The target was a DUF302 domain-containing protein from Gammaproteobacteria, possibly a single domain of it, with this sequence: MKASLKSLSDNIAQANDLFYLNNKSLDTVIGIMDKSLRKQGMQAEAISIDCVPLNKKIVFLLHDAKPDQADIAFGNKAGDINSTRQISLSELTVPVILTFMQEYFT

Its site combined helix, strand and loop surfaces, faced by this starting nanobody: QVQLQESGGGLVQAGGSLRLSCTTSGFTFDDVILSWFRQAPGEEREFVGVISVVFGTIRYADSVKGRFTISRDNAKNTFYLQMNSLKTEDTAVYYCAARELLEEDIYWGQGTQVTVSS

A model of the two together, with the target as the first chain:
């Protein structure tokens, strides 16, 4: 696992734990896509947060050509994309990720 | 209920052009990632190119750069592979493969044969 992917996944896991403390009725599932995008020919990995009861997902994309930032998609399991953002990896801290989760899942 | 259908394959002379189509159904338009692959007899499946609409990326294998172009027509749910300056080594079955960004499963078409004669 790349260092940036591991660092981001650790921050997401911590944010997810904090999110659950404040939202015990909402189950979230973290997924790591470290191989499937590359099998399709993209030079990227991704991490998803899936809020199953609400049918909502957040996907963080780390592209090799943009090593210092993440692209973020906010959508659902059916593949609808509501919005996207771009943010530097240094700014994707636990509190910021938690804020994204609170704003999109609540 | 996801379906992919390739078409447009055939026999073409070296130096010629051919356009393949991949018609998609059961996908959401804005998050499709679509790839083209090819497989010659006795060889492993080889990457040709990929388009991701959400993130605005298009990438080609080195062997086809400058000769092949991927495009899409959202109104028709169709992706294209324009193949120019064809060489005999481009002879293969061409497959489209697609997924939605928010899903892990990759769906494959049945393939279309392209034969480039010298």
């Amino acid at each position: 696992m790349k260092a940036s992917l591991k660092s981001l996944s650790d921050n997401i896991a911590q944010a997810n734990d904090l999110f659950y403390l404040n939202n015990k009725s909402l189950d979230t599932v973290i997924g790591i896509m470290d191989k499937s995008l590359r099998k399709q020919g993209m030079q990227a990995e991704a991490i998803s947060i899936d809020c199953v009861p609400l049918n909502k997902k957040i996907v963080f994309l780390l592209h090799d050509a943009k090593p210092d930032q993440a692209d973020i998609a906010f959508g659902n399991k059916a593949g609808d994309i509501n919005s996207t953002r771009q943010i530097s990896l240094s700014e994707l801290t636990v509190p910021v990720i938690l804020t994204f989760m609170q704003e999109y899942f609540t | 209920q996801v379906q992919l259908q390739e078409s447009g394959g055939g026999l073409v002379q070296a130096g010629g052009s051919l356009r393949l189509s991949c018609t998609t159904s059961g996908f959401t338009f804005d998050d499709v990632i679509l790839s083209w692959f090819r497989q010659a007899p006795g060889e492993e499946r080889e990457f040709v190119g990929v388009i991701s609409v959400v993130f605005g990326t298009i990438r080609y294998a080195d062997s086809v750069k400058g000769r092949f172009t991927i495009s899409r027509d959202n109104a028709k749910n169709t992706f294209y592979l324009q193949m120019n300056s064809l060489k005999t080594e481009d002879t293969a079955v061409y497959y489209c493969a697609a997924r939605e960004l928010l899903e892990e499963d990759i769906y494959w078409g049945q393939g279309t044969q392209v034969t480039v004669s010298s």

On the target, a helix carrying Leu37 and Gln40 led into the Gly41–Gln43 loop, while strands bearing Lys57, Val59 and Ala73–Gly75 adjoined the Asn76–Ile81 loop. Numbering is sequential along each chain, and mutations and residues not marked as the target's belong to the binder. Every structure and binding outcome here was predicted by computation, not measured.

The first candidate, L34Q+I106H, changed two residues that grazed target Gln40, with Ile106 also skirting target Ser36 and Lys39. It ranked worse than the start and could not be placed reliably. Such faint contacts did not explain the loss, although Leu34 usually faces a nanobody's core, where glutamine might disturb folding.

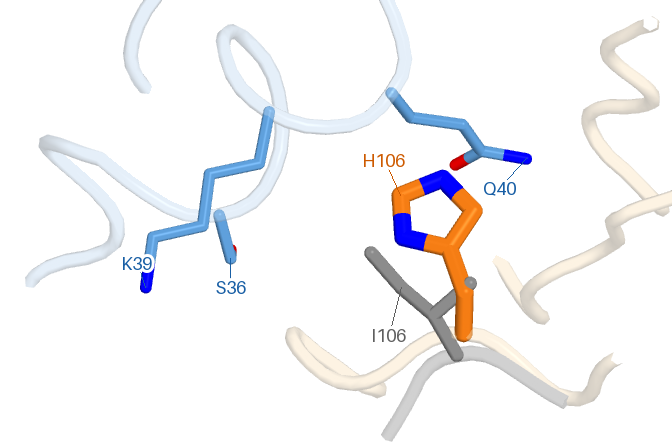
I106H is overlaid on the earlier pose, with the old side chain gray, the new one orange, and target Ser36, Lys39 and Gln40 blue. Only one of the repeated predictions is pictured each time, with dashes for its possible hydrogen bonds; the description keeps to bonds found in a majority of the models.

R99Y+L102G altered the third binding loop, CDR3. Arg99 had hydrogen-bonded to target Ser36 and rested against target Leu37 and Gln40. Leu102 had covered a patch around target Val59, Gly75 and Ile81, its backbone bonding to target Lys57. Predicted affinity was higher, making this the running best. Tyr99 lay across target Met33, Ser36, Leu37 and Gln40, perhaps offsetting the packing that Gly102 gave up.

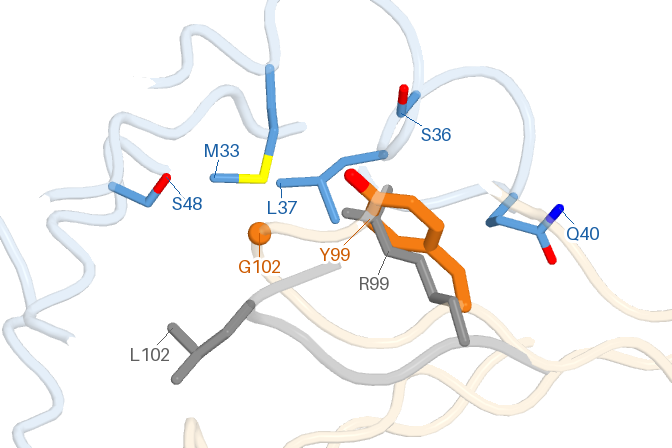
R99Y+L102G is shown near target Met33, Ser36, Leu37 and Gln40, with the old binder overlaid on the new pose.

T28E+S35V replaced two hydroxyl residues: Thr28 had hydrogen-bonded to the backbone of target Gly79, and Ser35 to the backbone and side chain of target Gln40. The pair was predicted to weaken binding greatly, and no dependable pose emerged. Valine's inability to supply serine's bonds was one plausible cause.

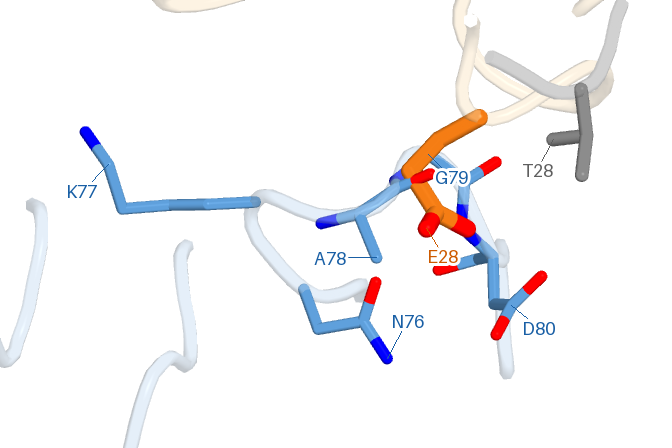
T28E is overlaid on the earlier pose beside target Asn76–Asp80.

E100R+E103T removed two negative charges. Glu100 had lacked a steady partner, whereas Glu103 had formed a salt bridge with target Lys77. This candidate ranked better and became the running best. Arg100 bonded to the backbone of target Ala78 and formed a salt bridge with target Asp80, probably compensating for the bridge lost at Thr103.

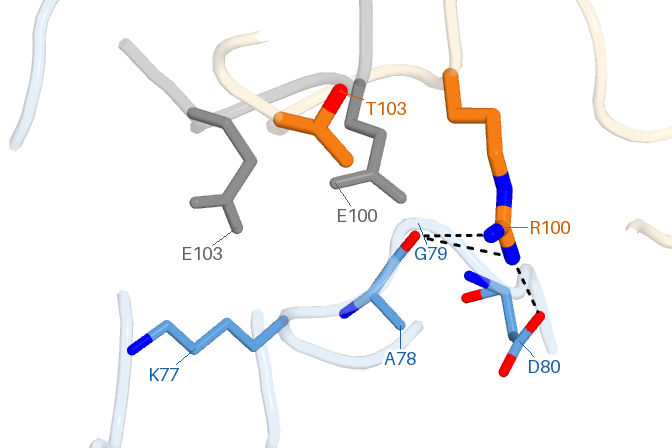
E100R+E103T is shown with target Lys77–Asp80.

In D31N+L34I, Asp31 had touched target Ile81 and bonded to its backbone, close to the like charge of target Asp80; Leu34 had made no lasting contact. Predicted affinity was far lower. Asn31 bonded instead to the backbone of target Gly79, and Ile34 stayed off the interface. The shifted bond or altered core packing may have outweighed any relief of repulsion.

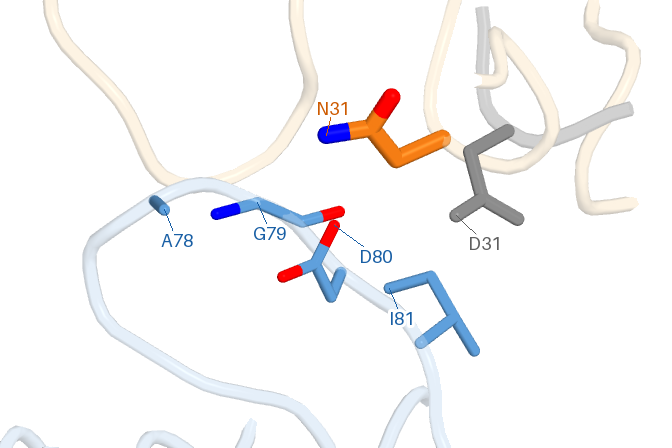
D31N is shown with target Ala78–Ile81.

D31E+A98S lengthened the same aspartate and replaced an alanine that brushed target Gln40. It ranked worse. Glu31 kept the bond to target Ile81 but now pressed against target Asp80, possibly increasing repulsion, while Ser98 remained marginal.

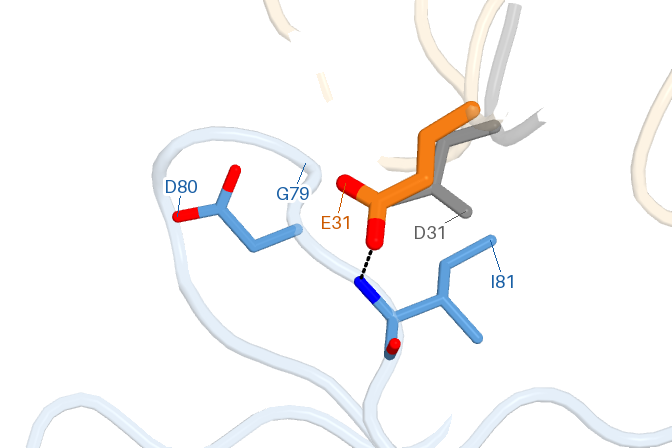
D31E is shown with target Gly79–Ile81.

D31S+V50I changed Asp31 along with Val50, which had contacted target Gly41 and Met42. The mutations were predicted to impair binding. Ser31 preserved the bond to target Ile81 without the charge. Ile50 additionally reached target Gln40, but binder Ser52 and Thr57 lost target Met42, suggesting crowding.

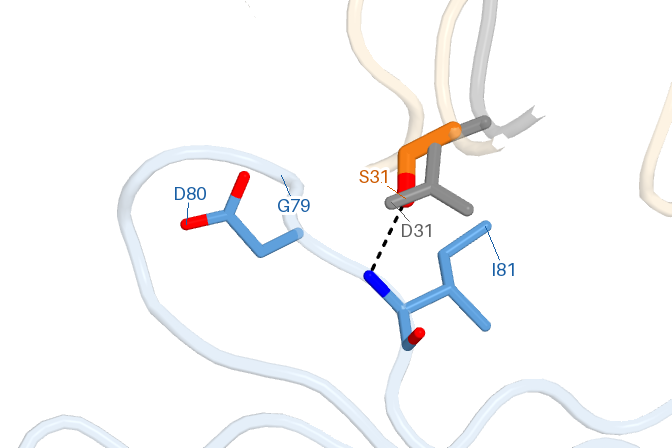
D31S is shown with target Gly79–Ile81.

Y99L+G102F returned to CDR3, where Tyr99 had lain along the target helix and Gly102 had offered only a backbone bond to target Lys57. Predicted affinity was far higher, and this became the running best. Leu99 still met target Leu37 and Gln40. Phe102 kept the bond and spread over target Lys57, Val59, Ala73–Asn76 and Ile81. Covering this largely nonpolar patch with a ring probably helped, although neither mutation was tested alone.

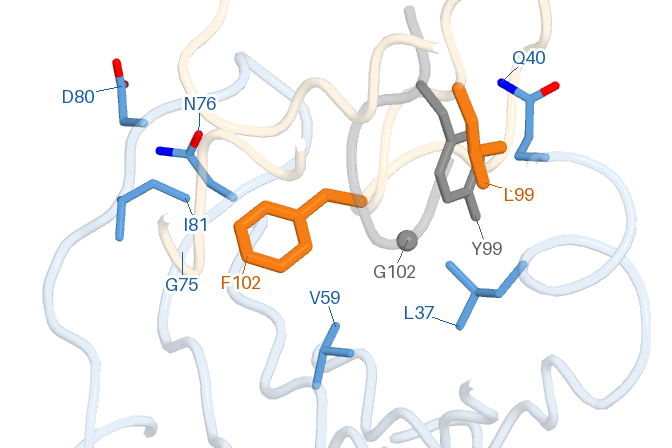
Y99L+G102F is shown with target Leu37, Gln40, Val59, Gly75 and Ile81.

In R59T+A97H, Arg59 had bonded to the backbone of target Gly41 and leaned on target Gln43, while Ala97 had scarcely met target Gln40. The candidate ranked far worse. Thr59 touched target His63 instead, and binder Ser35 lost its bond to target Gln40, possibly disturbed by the bulky His97. Either missing bond could have mattered.

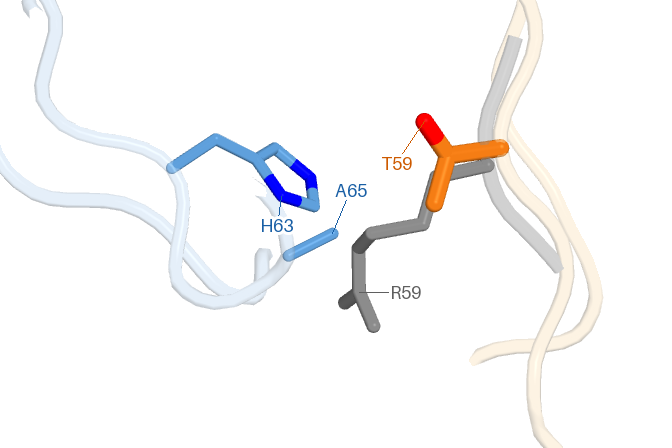
R59T is shown near target His63 and Ala65, with the old binder overlaid on the new pose.

S35Q+R100M replaced residues that had bonded to the target backbone at Gln40 and Lys77, respectively. It was predicted to impair binding severely. The pose shifted, Gln35 bonded to target Gln43 and His63, and Met100 found no stable partner. Glutamine may have been too long for serine's place.

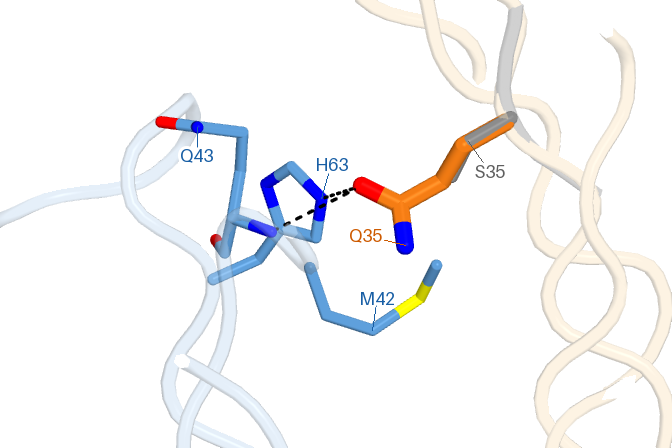
S35Q is shown near target Met42, Gln43 and His63, with the old binder overlaid on the new pose.

R59Q+L99V shortened the arginine at target Gly41 and the leucine at target Leu37 and Gln40. Predicted affinity was much lower. Gln59 turned to target His63, and Val99 reached only target Gln40. Like threonine, glutamine failed to reproduce Arg59's bond, suggesting that arginine's reach mattered.

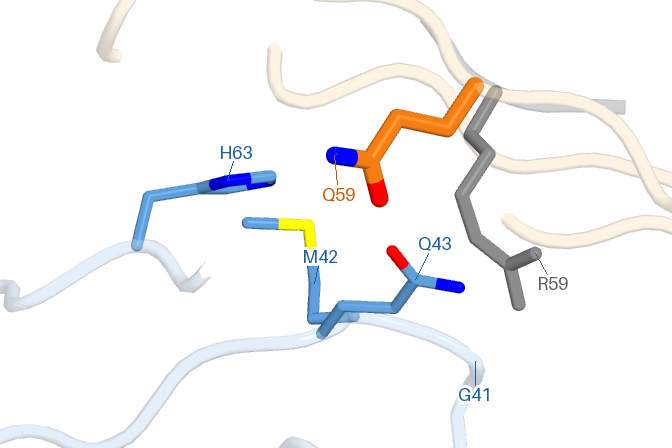
R59Q is shown with target Gly41–Gln43 and His63.

R100N+F102N exchanged the arginine bonded to target Lys77 and the ring covering the target's Val59 patch. The pair ranked far worse. Asn100 hardly reached the target, while Asn102 added bonds to the backbone of target Asn76 and Asp80. These apparently could not replace the lost packing and arginine contact.

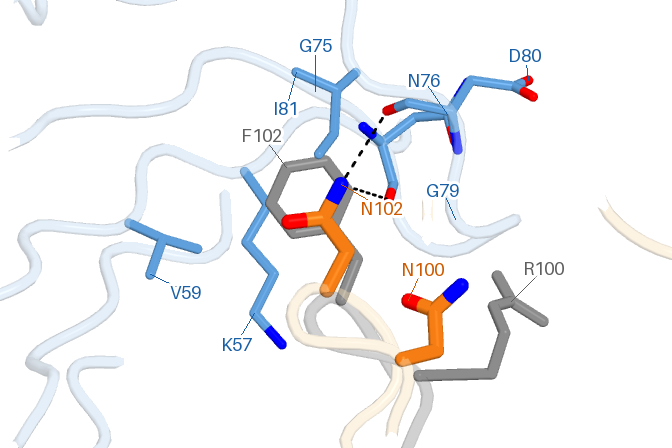
R100N+F102N is shown with target Lys57, Val59, Asn76, Gly79 and Asp80.

V50R+T103D placed charges where Val50 had touched target Met42 and Thr103 had touched target Lys77. It was predicted to weaken binding sharply, and its placement was uncertain. A long, charged arginine probably fitted poorly in valine's nonpolar space.

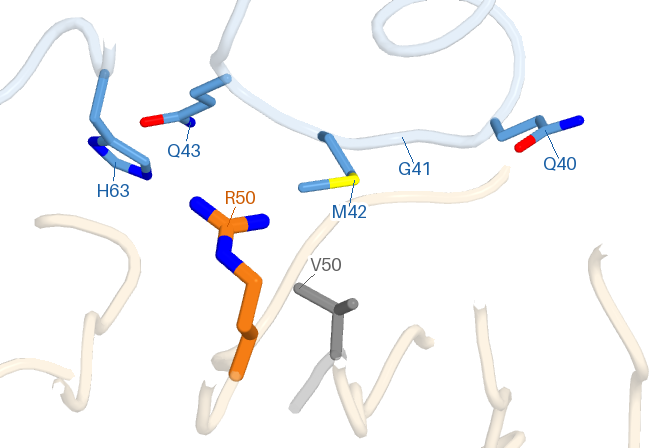
V50R is shown with target Gln40–Gln43 and His63.

D31Y+F102R replaced Asp31, by now against target Gly79, and the ring on the target's Val59 patch. Predicted affinity was far lower. Arg102 swung away to a salt bridge with target Asp50, while Tyr31 occupied part of the vacated surface, seemingly an inadequate substitute for Phe102.

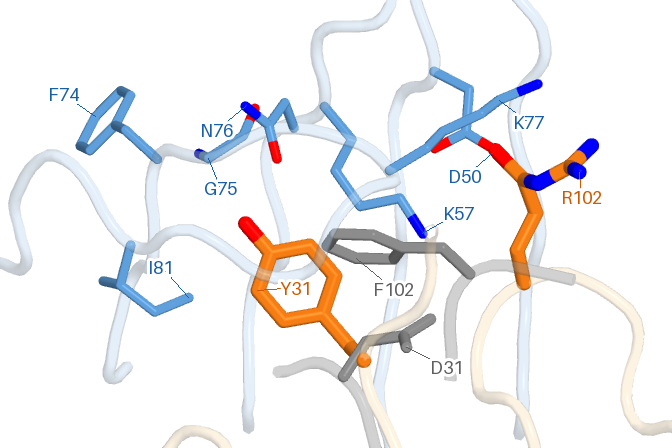
D31Y+F102R is shown near target Asp50, Lys57, Gly75 and Ile81, with the old binder overlaid on the new pose.

S52L+T103S changed residues resting on target Met42 and Lys77, respectively. It ranked about the same, so the running best stood. Leu52 retained target Met42 and Ser103 loosened from target Lys77, suggesting some tolerance at both positions.

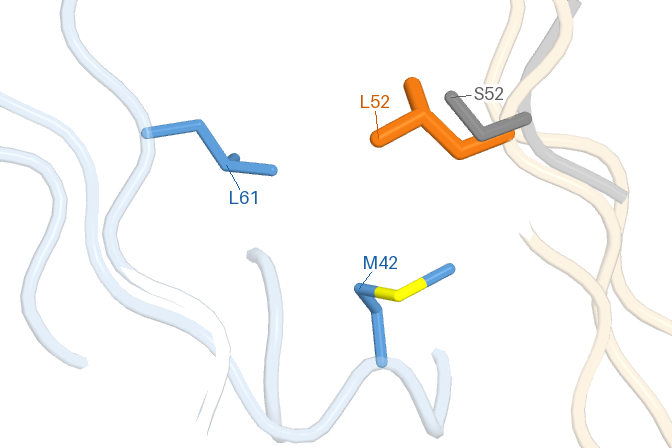
S52L is shown with target Met42 and Leu61.

S52D+L99I altered the serine beside target Met42 and the leucine on the target helix. Predicted affinity was essentially unchanged, and neither mutation was kept. Asp52 still met target Met42, while Ile99 added target Met33 and Ser36 without evident benefit.

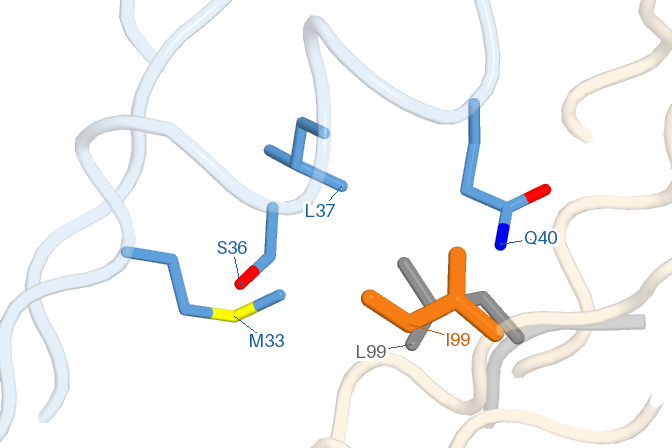
L99I is shown with target Met33, Ser36, Leu37 and Gln40.

D31N+S52W changed the contacts with target Gly79 and Met42, respectively. It ranked far worse. Asn31 bonded to the backbone of target Gly79 and Trp52 extended to target Leu61, but binder Asp30 and Arg59 lost their bonds to the target backbone. Tryptophan may have displaced Arg59, although D31N had also appeared in an earlier large loss.

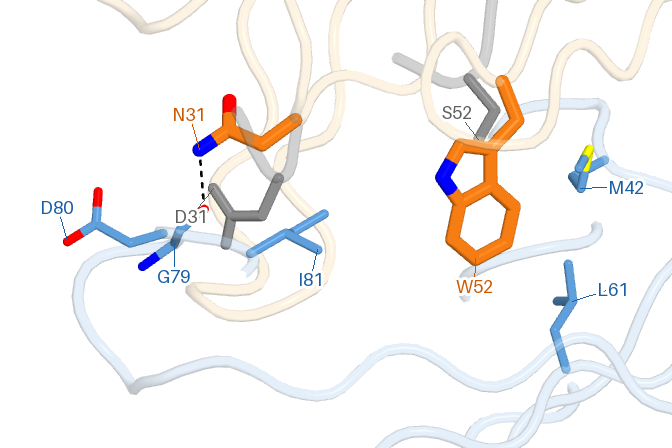
D31N+S52W is shown with target Met42, Leu61 and Gly79–Ile81.

The best design overall carried R99L+E100R+L102F+E103T, ranked far better than the start and had a confidently predicted interface. Its sequence was: QVQLQESGGGLVQAGGSLRLSCTTSGFTFDDVILSWFRQAPGEEREFVGVISVVFGTIRYADSVKGRFTISRDNAKNTFYLQMNSLKTEDTAVYYCAALRLFTEDIYWGQGTQVTVSS

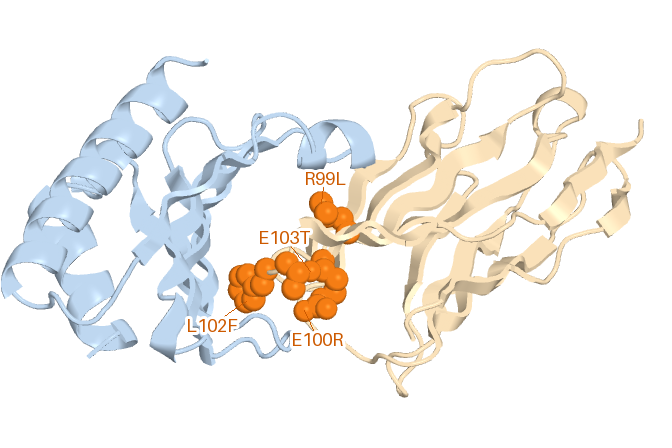
The whole complex shows the target in pale blue, the binder in pale orange and the side chains differing from the start as orange spheres.

For this target, the predictions favored an aromatic ring at binder position 102 over target Val59, Gly75 and Ile81, leucine or isoleucine at 99 against the helix, and arginine at 100 with a small neutral residue at 103 beside the target's Lys77 loop. They also favored keeping small Ser35 and long Arg59 bonded to the target backbone at Gln40 and Gly41, compact Val50 against target Met42, and Asp31 and Leu34 unchanged. Position 52 accepted serine, leucine or aspartate. Because mutations came in pairs, individual preferences remained inferences, but the predictions argued against polar or charged residues at 102, shorter ones at 59, and bulky ones at 35 and 50, or tryptophan at 52.